# Fitting a minibinder to an arginine-rich face of an EndoU domain

An arginine sits on one loop of our target, its long side chain offering a binder both a positive charge and a surface to lean on. The target is an EndoU domain-containing protein from Bacillota, possibly just one domain of it, and the binder has 92 residues.

Target sequence: MLEQLEHTESFRENTVKHIFEGEVRRRQAKGYHYVNIEGTAGEAIPDTRVDLGNGVYEVDVKVNGVIKHAKSTIFPDTMSPQEVVDVINEAYNNREYIEGTRNTYSGTAKNGIKIDMFLDKNGKIISAFPSQNQ

Starting binder: QELYVPPEELREFERYLKENYPEAYEEYREYVKEHGGGAETMKYAVEFLKEDLDPSDYERLSKAFSDAISSGDQAKFNDAMEDLLIIINYSQ

Predicted structure:
Amino acid sequence: MLEQLEHTESFRENTVKHIFEGEVRRRQAKGYHYVNIEGTAGEAIPDTRVDLGNGVYEVDVKVNGVIKHAKSTIFPDTMSPQEVVDVINEAYNNREYIEGTRNTYSGTAKNGIKIDMFLDKNGKIISAFPSQNQ
Amino acid sequence: QELYVPPEELREFERYLKENYPEAYEEYREYVKEHGGGAETMKYAVEFLKEDLDPSDYERLSKAFSDAISSGDQAKFNDAMEDLLIIINYSQ
């Protein structure tokens, strides 16, 4: 399923895994911004969900049993993984730099979801996730 | 040519290490005590973050710091520092 995702040329090689499955590095859980895939290492923690608008919510998550330090903002469950990639690309194409940050950019998808993203020096997406401010 | 680590970027890096990886921070601080601060410490810092970096990032950053230090090129060193700080701030 995730191997069949299209339009990922602006993503770094690990970004799909980071967003859709999450990672654990040196015992720190990272990523995991889409929960509607069975069998991933990531899991949303029940009863911690807070709706943010536009179908976006934030929730506590764990990856391979490691609780992530911060809540994850989650793309709407009604979107497919490919639709998530597509809206990330839409936001990327109209992205604006967020002053005061080293590498944070924000854009808005056609469906109105605001998406924050971290870019590397080559402009590739390290991570992308719904903004807390919907 | 004597390289220096830009002070503000060094503080940002050390703060990141202390807040996110306190055990790694203590090992880094012990290294600095033994060998002094300065540009050479950044090669050690990249090696210390090997488990936290994608393999391609580790290889790129390790080479970038090594090249900058061996050439004495401050601009290359500053570029390597910015690259590192960009990569380690992605974890959200």

That arginine is R102, and the site also includes the target's R12, R25 and R26. All structures and binding outcomes here come from computation, not experiment.

Each round swaps binder residues in the template, the best design so far. Swaps carry forward only when a variant becomes the new template.

## 1. Positions 83, 89 and 92

Are D to N at position 83, N to F at 89 and Q to M at 92 expected to increase affinity? D83 rests against target K121 and Q92 against F118, while N89 grazes N103 and F118.

Result: No; a large decrease is expected. The model cannot place this variant reliably. Removing a negative charge beside a lysine may hurt, but the swaps cannot be separated.

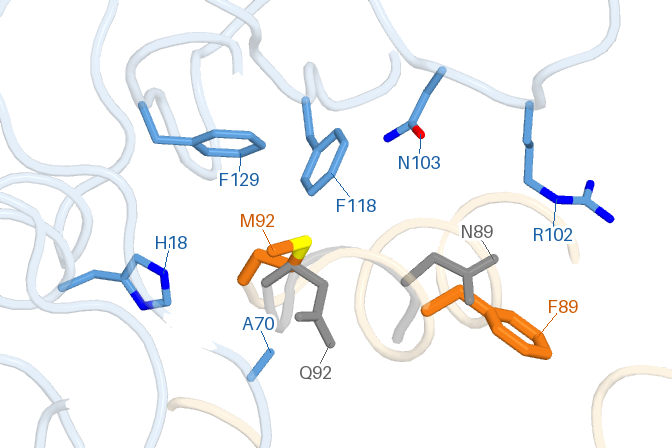
Q to M at 92 and N to F at 89 near target N103 and F118, with old side chains gray, new ones orange and target residues blue. Each close-up shows one of several predicted models, with close polar atoms joined by dashes; the text counts only contacts that most of the models share.

## 2. Positions 23, 53 and 57

Is it worth trying E to Q at position 23, L to K at 53 and D to G at 57? Binder E23 has no steady partner, L53 brushes target R25, and D57 forms a salt bridge with R12.

Result: Probably not; binding is predicted to fall sharply. No dependable pose emerges. Every swap makes the binder more positive, which plausibly suits these arginines poorly.

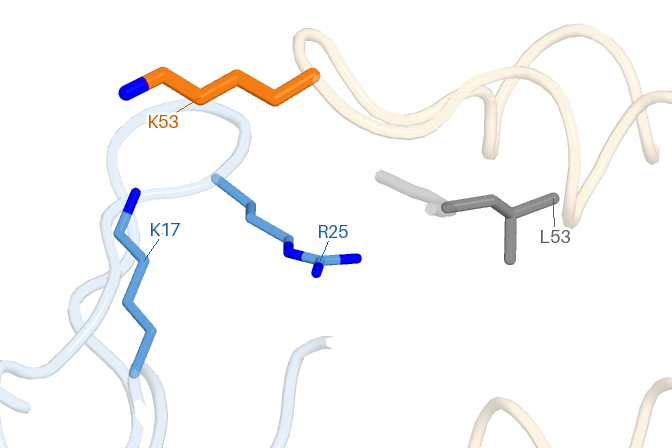
L to K at 53, overlaid on the template's pose, near target K17 and R25.

## 3. Positions 87 and 92

If we introduce I to Y at position 87 and Q to L at 92, should the binder improve? I87 lightly touches target R12, D120 and I126; Q92 lies against F118.

Result: No, expect a decline. Y87 hydrogen-bonds to target R12, and L92 reaches F129. However, binder D54 loses its salt bridge to R12, so the new contacts may displace a better one.

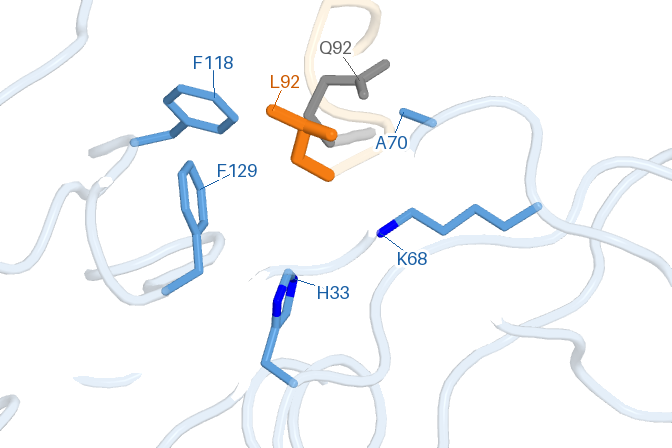
Q to L at 92 near target F118 and F129.

## 4. Positions 24, 52 and 85

Should affinity rise with A to D at position 24, D to Q at 52 and L to Y at 85? A24 grazes target R26, D52 salt-bridges it and makes a backbone hydrogen bond with R25, and L85 leans on R102.

Result: No; a steep drop is expected. The binder's placement becomes uncertain. Losing the charge at 52 or enlarging 85 could each contribute.

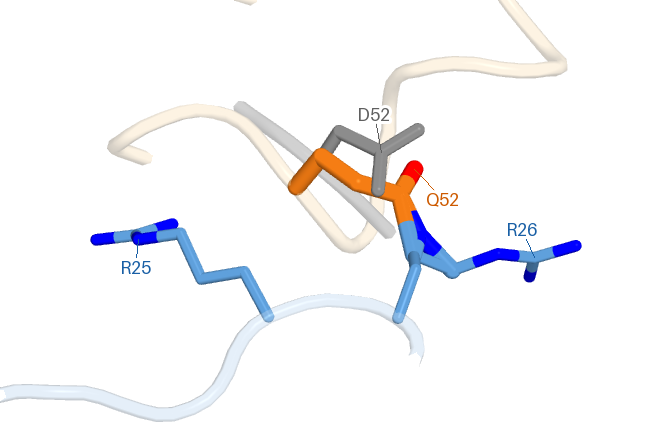
D to Q at 52 beside target R25 and R26.

## 5. Position 85

Is L to E at position 85 worthwhile? The leucine, in the binder's fifth helix, packs against target R102.

Result: Probably not; a large loss of binding is predicted. This swap alone leaves no convincing pose. Although glutamate complements arginine's charge, this spot seems to need leucine's compact, nonpolar shape against the arginine.

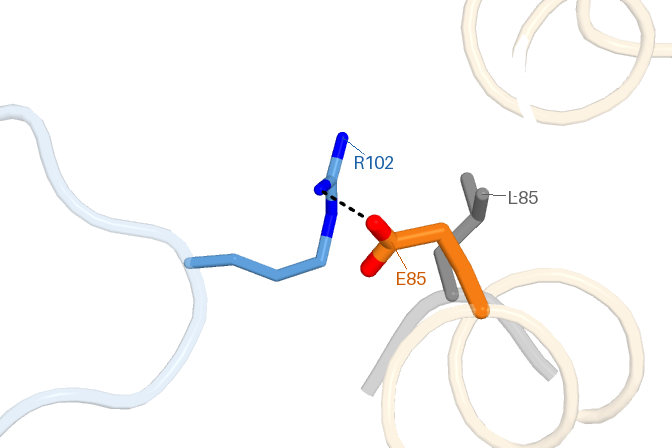
L to E at 85 beside target R102.

## 6. Positions 82, 87 and 90

Should we expect improvement from E to Q at position 82, I to V at 87 and Y to F at 90? E82 skims target R102, and I87 skims R12, D120 and I126. Y90 packs against H18, R25 and I126, hydrogen-bonding to R25.

Result: No, expect weaker binding. Q82 hydrogen-bonds to target R102, V87 stays marginal, and F90 keeps the packing and adds K30 but lacks the hydroxyl for R25. No single cause stands out.

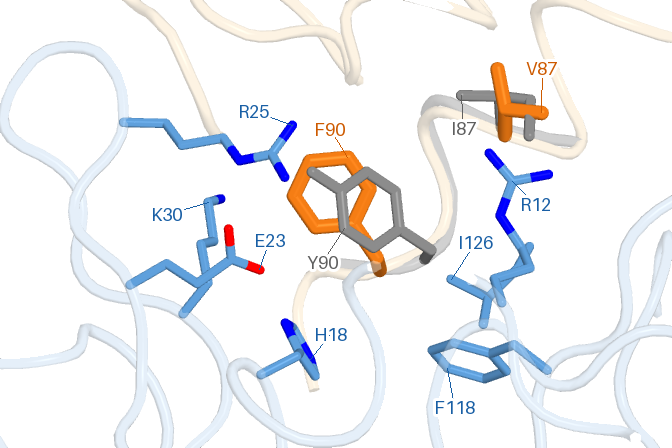
Y to F at 90 and I to V at 87 near target R12, R25 and I126.

## 7. Positions 57 and 90

Are D to W at position 57 and Y to F at 90 expected to strengthen binding? D57 pairs with target R12; Y90 contacts H18, R25 and I126.

Result: No; a large decrease is expected. There is no trustworthy pose. Since F90 still docks in round 6, suspicion falls on trading the small acid at 57 for a bulky ring.

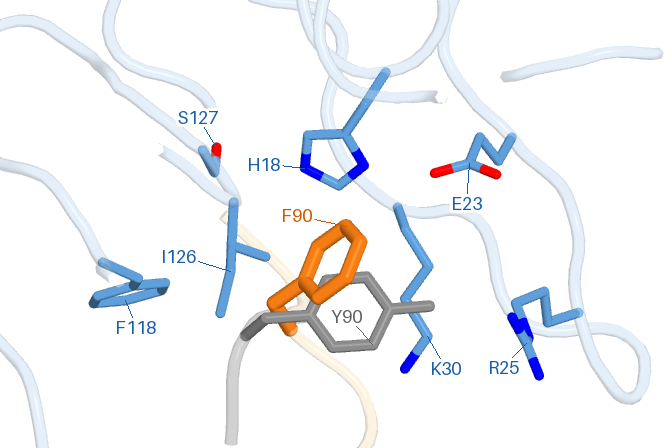
Y to F at 90 near target H18, R25 and I126.

## 8. Positions 9, 51 and 89

What about E to R at position 9, E to D at 51 and N to H at 89? E9 salt-bridges target R102, E51 grazes R26, and N89 grazes N103 and F118.

Result: Probably not worth it; binding is predicted to fall. H89 hydrogen-bonds to target N103 and packs on F118, while D51 remains peripheral. R9 puts a positive charge beside R102, a likely source of repulsion.

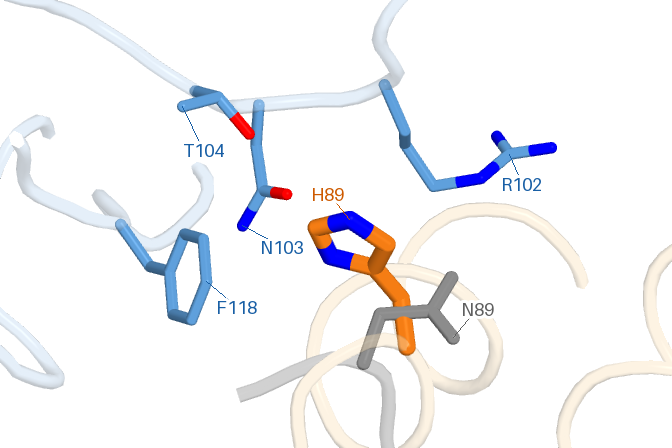
N to H at 89 near target N103 and F118.

## 9. Positions 87, 90 and 92

Would I to T at position 87, Y to T at 90 and Q to E at 92 improve the binder? I87 just reaches target R12, D120 and I126, Y90 covers H18, R25 and I126, and Q92 meets F118.

Result: No, expect a steep decline. T87 loses steady contact and T90 keeps only target I126, although E92 adds backbone hydrogen bonds with H18 and S127. Polar threonines may suit the nonpolar patch around I126 poorly.

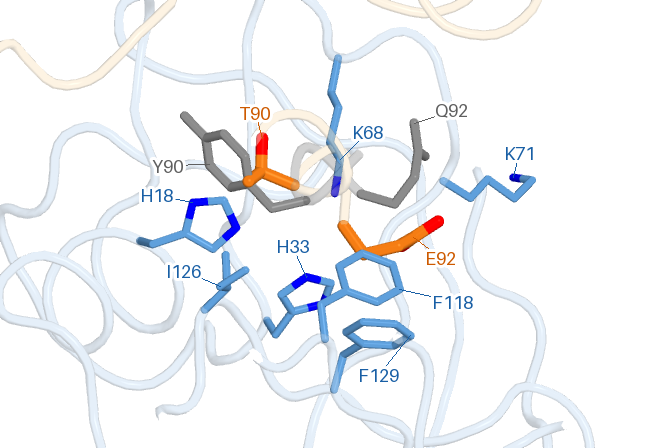
Q to E at 92 and Y to T at 90 near target H18, F118 and I126.

## 10. Position 87

Is I to E at position 87 expected to raise affinity? The isoleucine sits at the fringe of target R12, D120 and I126.

Result: No; a decrease is expected. E87 bridges to target R12 but lies near the negative D120, and the binder's D54 and D52 lose their bridges to R12 and R26. The added acid apparently disrupts more than it supplies.

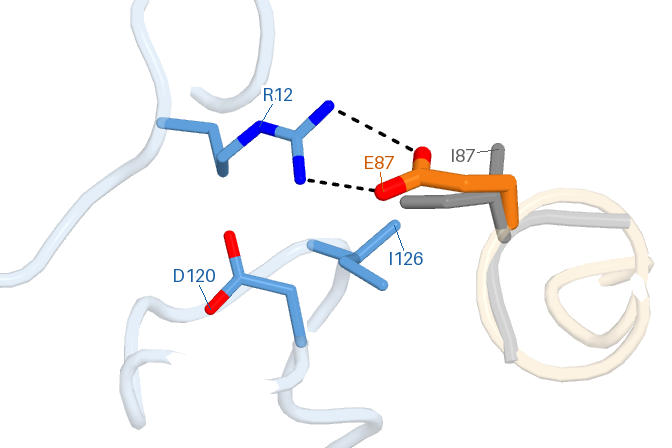
I to E at 87 near target R12, D120 and I126.

## 11. Positions 54, 89 and 90

Are D to E at position 54, N to S at 89 and Y to A at 90 worth making? D54 bridges target R12 and R25, N89 brushes N103 and F118, and Y90 lies against H18, R25 and I126.

Result: Probably, yes. A gain in binding is predicted, and this becomes the template. E54 keeps the bridge to target R12, S89 hydrogen-bonds to N103, and A90 nestles against F118 and I126. Binder E23 now bridges to R26. Smaller side chains may let the binder settle better, though no swap earns individual credit.

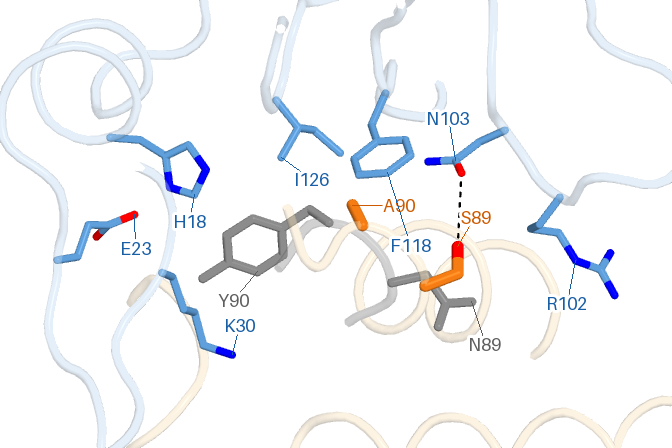
Y to A at 90 and N to S at 89 near target N103, F118 and I126.

## 12. Positions 27, 51 and 85

If we introduce E to D at position 27, E to K at 51 and L to Y at 85, should binding improve? In this template E27 bridges target R26, E51 skims R25 and R26, and L85 packs on R102.

Result: No, expect a decline. D27 keeps the bridge, and K51 lies against the positive target R26. Y85 still meets R102, but binder I86 no longer does, hinting that the ring crowds its neighbor.

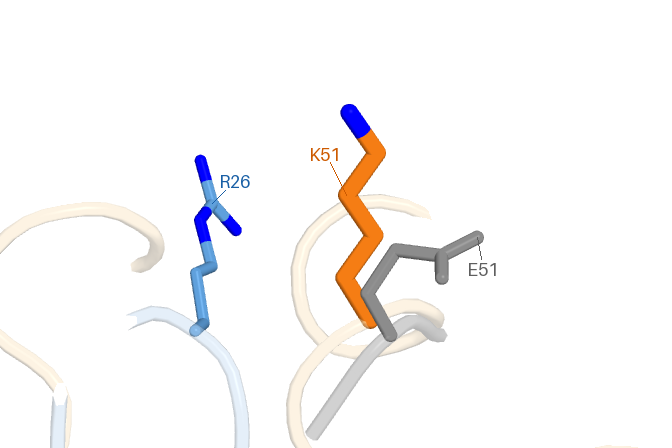
E to K at 51 beside target R26.

## 13. Positions 82 and 92

Are E to N at position 82 and Q to P at 92 expected to increase affinity? E82 now packs against and salt-bridges target R102. Q92, the binder's last residue, touches F118 and F129 and makes backbone hydrogen bonds with H18 and S127.

Result: No; a large decrease is expected. N82 makes only a hydrogen bond to target R102, P92 loses S127, and binder E23 loses a bridge to R27. Those losses may matter in this template.

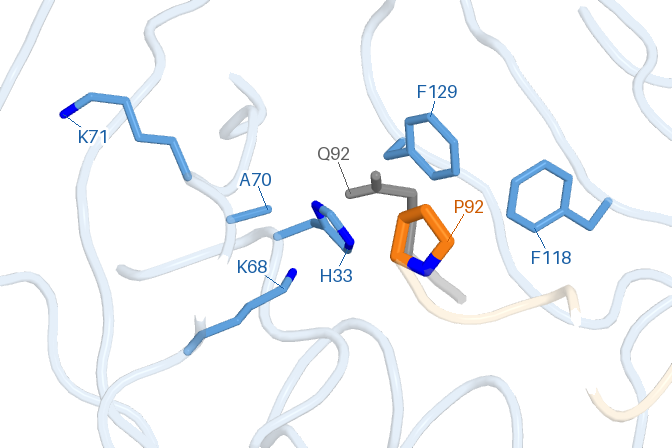
Q to P at 92 near target F118 and F129.

## 14. Position 92

Is Q to P at position 92 worth trying alone? Q92 contacts target H18, F118, S127 and F129.

Result: Probably not; binding is predicted to fall. P92 gives up target S127 and F129 while gaining backbone hydrogen bonds with G31, H33 and K68. The contacts do not explain the decline, but its smaller size suggests N82 adds to the cost in round 13.

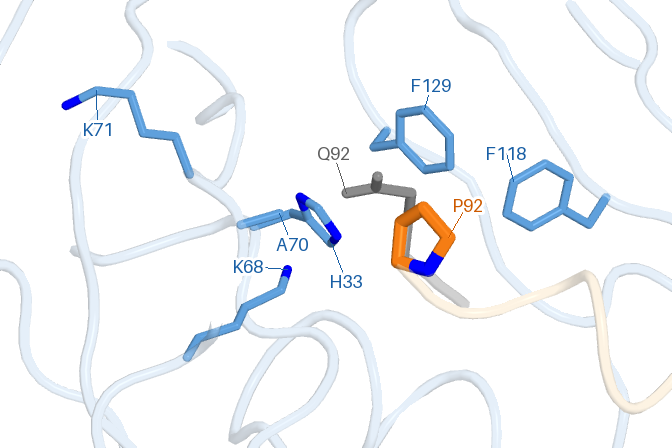
Q to P at 92 near target H33, K68 and F118.

## 15. Positions 57 and 85

Should we expect improvement from D to E at position 57 and L to W at 85? D57 pairs with target R12, and L85 rests on R102.

Result: No, expect a steep decline. The pose shifts, and E57 switches to target R25. W85 still touches R102, but binder E12 loses its bridge there. Both positions may be sensitive to size as well as chemistry.

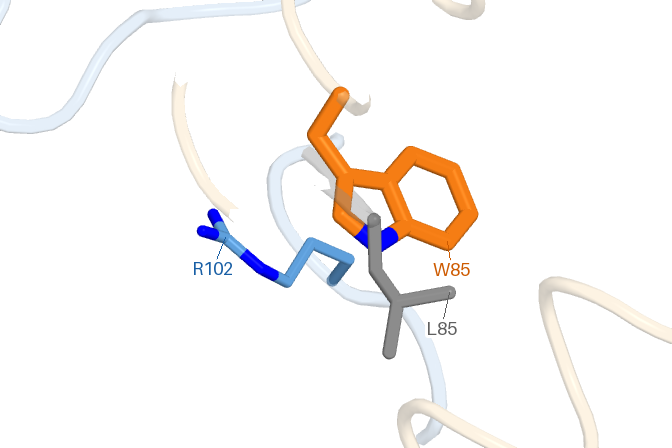
L to W at 85 beside target R102.

## 16. Positions 9 and 92

Is higher affinity expected from E to D at position 9 and Q to H at 92? E9 bridges target R102; Q92 contacts H18, F118, S127 and F129.

Result: No; a decrease is expected. Both replacements keep those contacts. Elsewhere, binder E23 lets go of target R26, which may matter, though the link to the swaps is unclear.

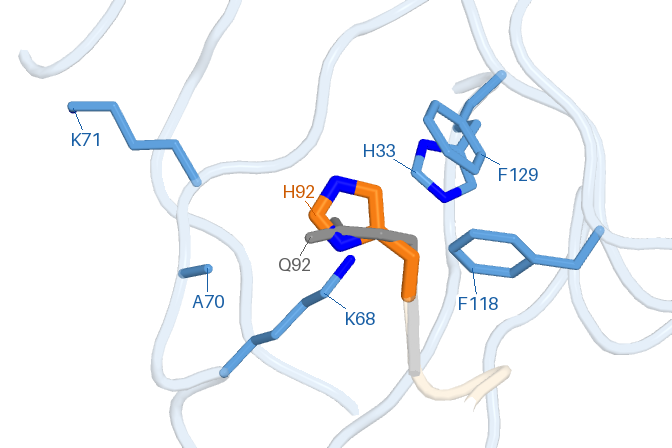
Q to H at 92 near target F118 and F129.

## 17. Position 16

Is Y to T at position 16 worthwhile? This tyrosine, in the binder's first helix, only grazes target R102.

Result: Probably, yes. Stronger binding is predicted, giving a new template. T16 has no steady target contact, but binder E51 and E54 now pack against target R26 and R25. The benefit looks indirect, perhaps from removing a bulky ring at the interface's edge.

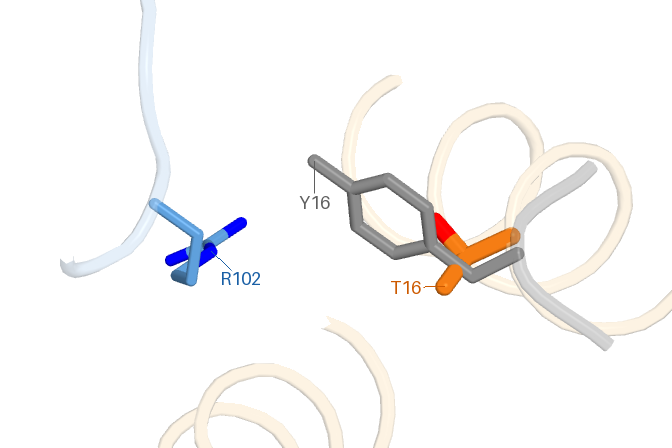
Y to T at 16 near target R102.

## 18. Positions 82 and 92

With T16 in place, should E to N at position 82 and Q to P at 92 improve the binder? E82 bridges target R102, and Q92 still contacts H18, F118, S127 and F129.

Result: Yes, improvement is expected, and both swaps join the template. N82 hydrogen-bonds to target R102. P92 now packs on K30 and makes backbone hydrogen bonds with G31 and K68, while binder N20 and D52 gain such bonds with Q28 and K30. Round 13 differs only at position 16, so T16 may permit this new seating.

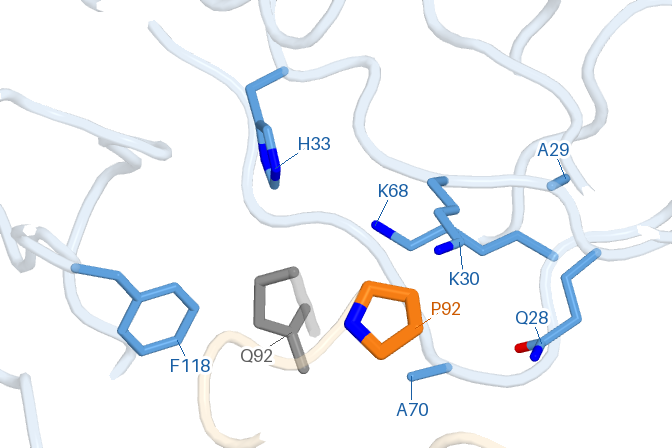
Q to P at 92 near target K30 and K68.

## 19. Position 23

Is E to Y at position 23 expected to increase affinity? Binder E23 packs on target R26 and salt-bridges R26 and R27.

Result: No; no meaningful change is expected, and the template stays. Y23 lies against target R26, R27 and Q28, so aromatic packing may offset the lost charge pairing.

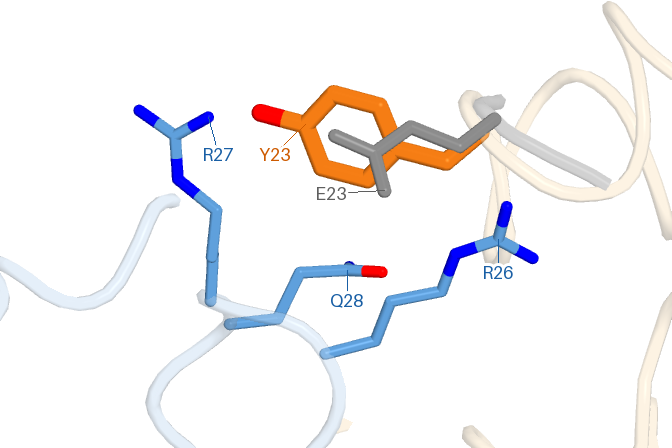
E to Y at 23 beside target R26, R27 and Q28.

## What this target wants

The best design comes from round 18 and is predicted to bind far better than the start, with a confidently modelled interface. It carries T16, E54, N82, S89, A90 and P92.

Final binder: QELYVPPEELREFERTLKENYPEAYEEYREYVKEHGGGAETMKYAVEFLKEDLEPSDYERLSKAFSDAISSGDQAKFNDAMNDLLIIISASP

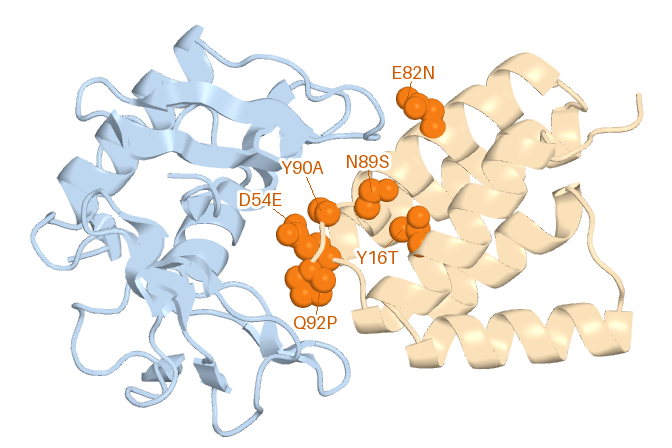
The final complex, with the target pale blue, the binder pale orange and side chains that differ from the start as orange spheres.

The predictions favor acids facing the target's arginines: binder E9 and E12 at R102, E27 and D52 at R26, and E54 and D57 at R12. Binder D83 likewise pairs with target K121, while position 23 accepts glutamate or tyrosine.

They also favor compact nonpolar packing: binder L85 and I86 on target R102, and A90 on F118 and I126. Isoleucine remains preferred at 87, and threonine beats tyrosine at 16. The binder's N82 and P92, meeting target R102 and the K30 region, are favored only together with T16.

The predictions discourage acids at 85 or 87, large rings at 85, replacing D57, and positive charges beside the arginines, though only the acids are tested singly. An extra contact is no guarantee of a predicted gain, and the same swaps can fare very differently on a new template.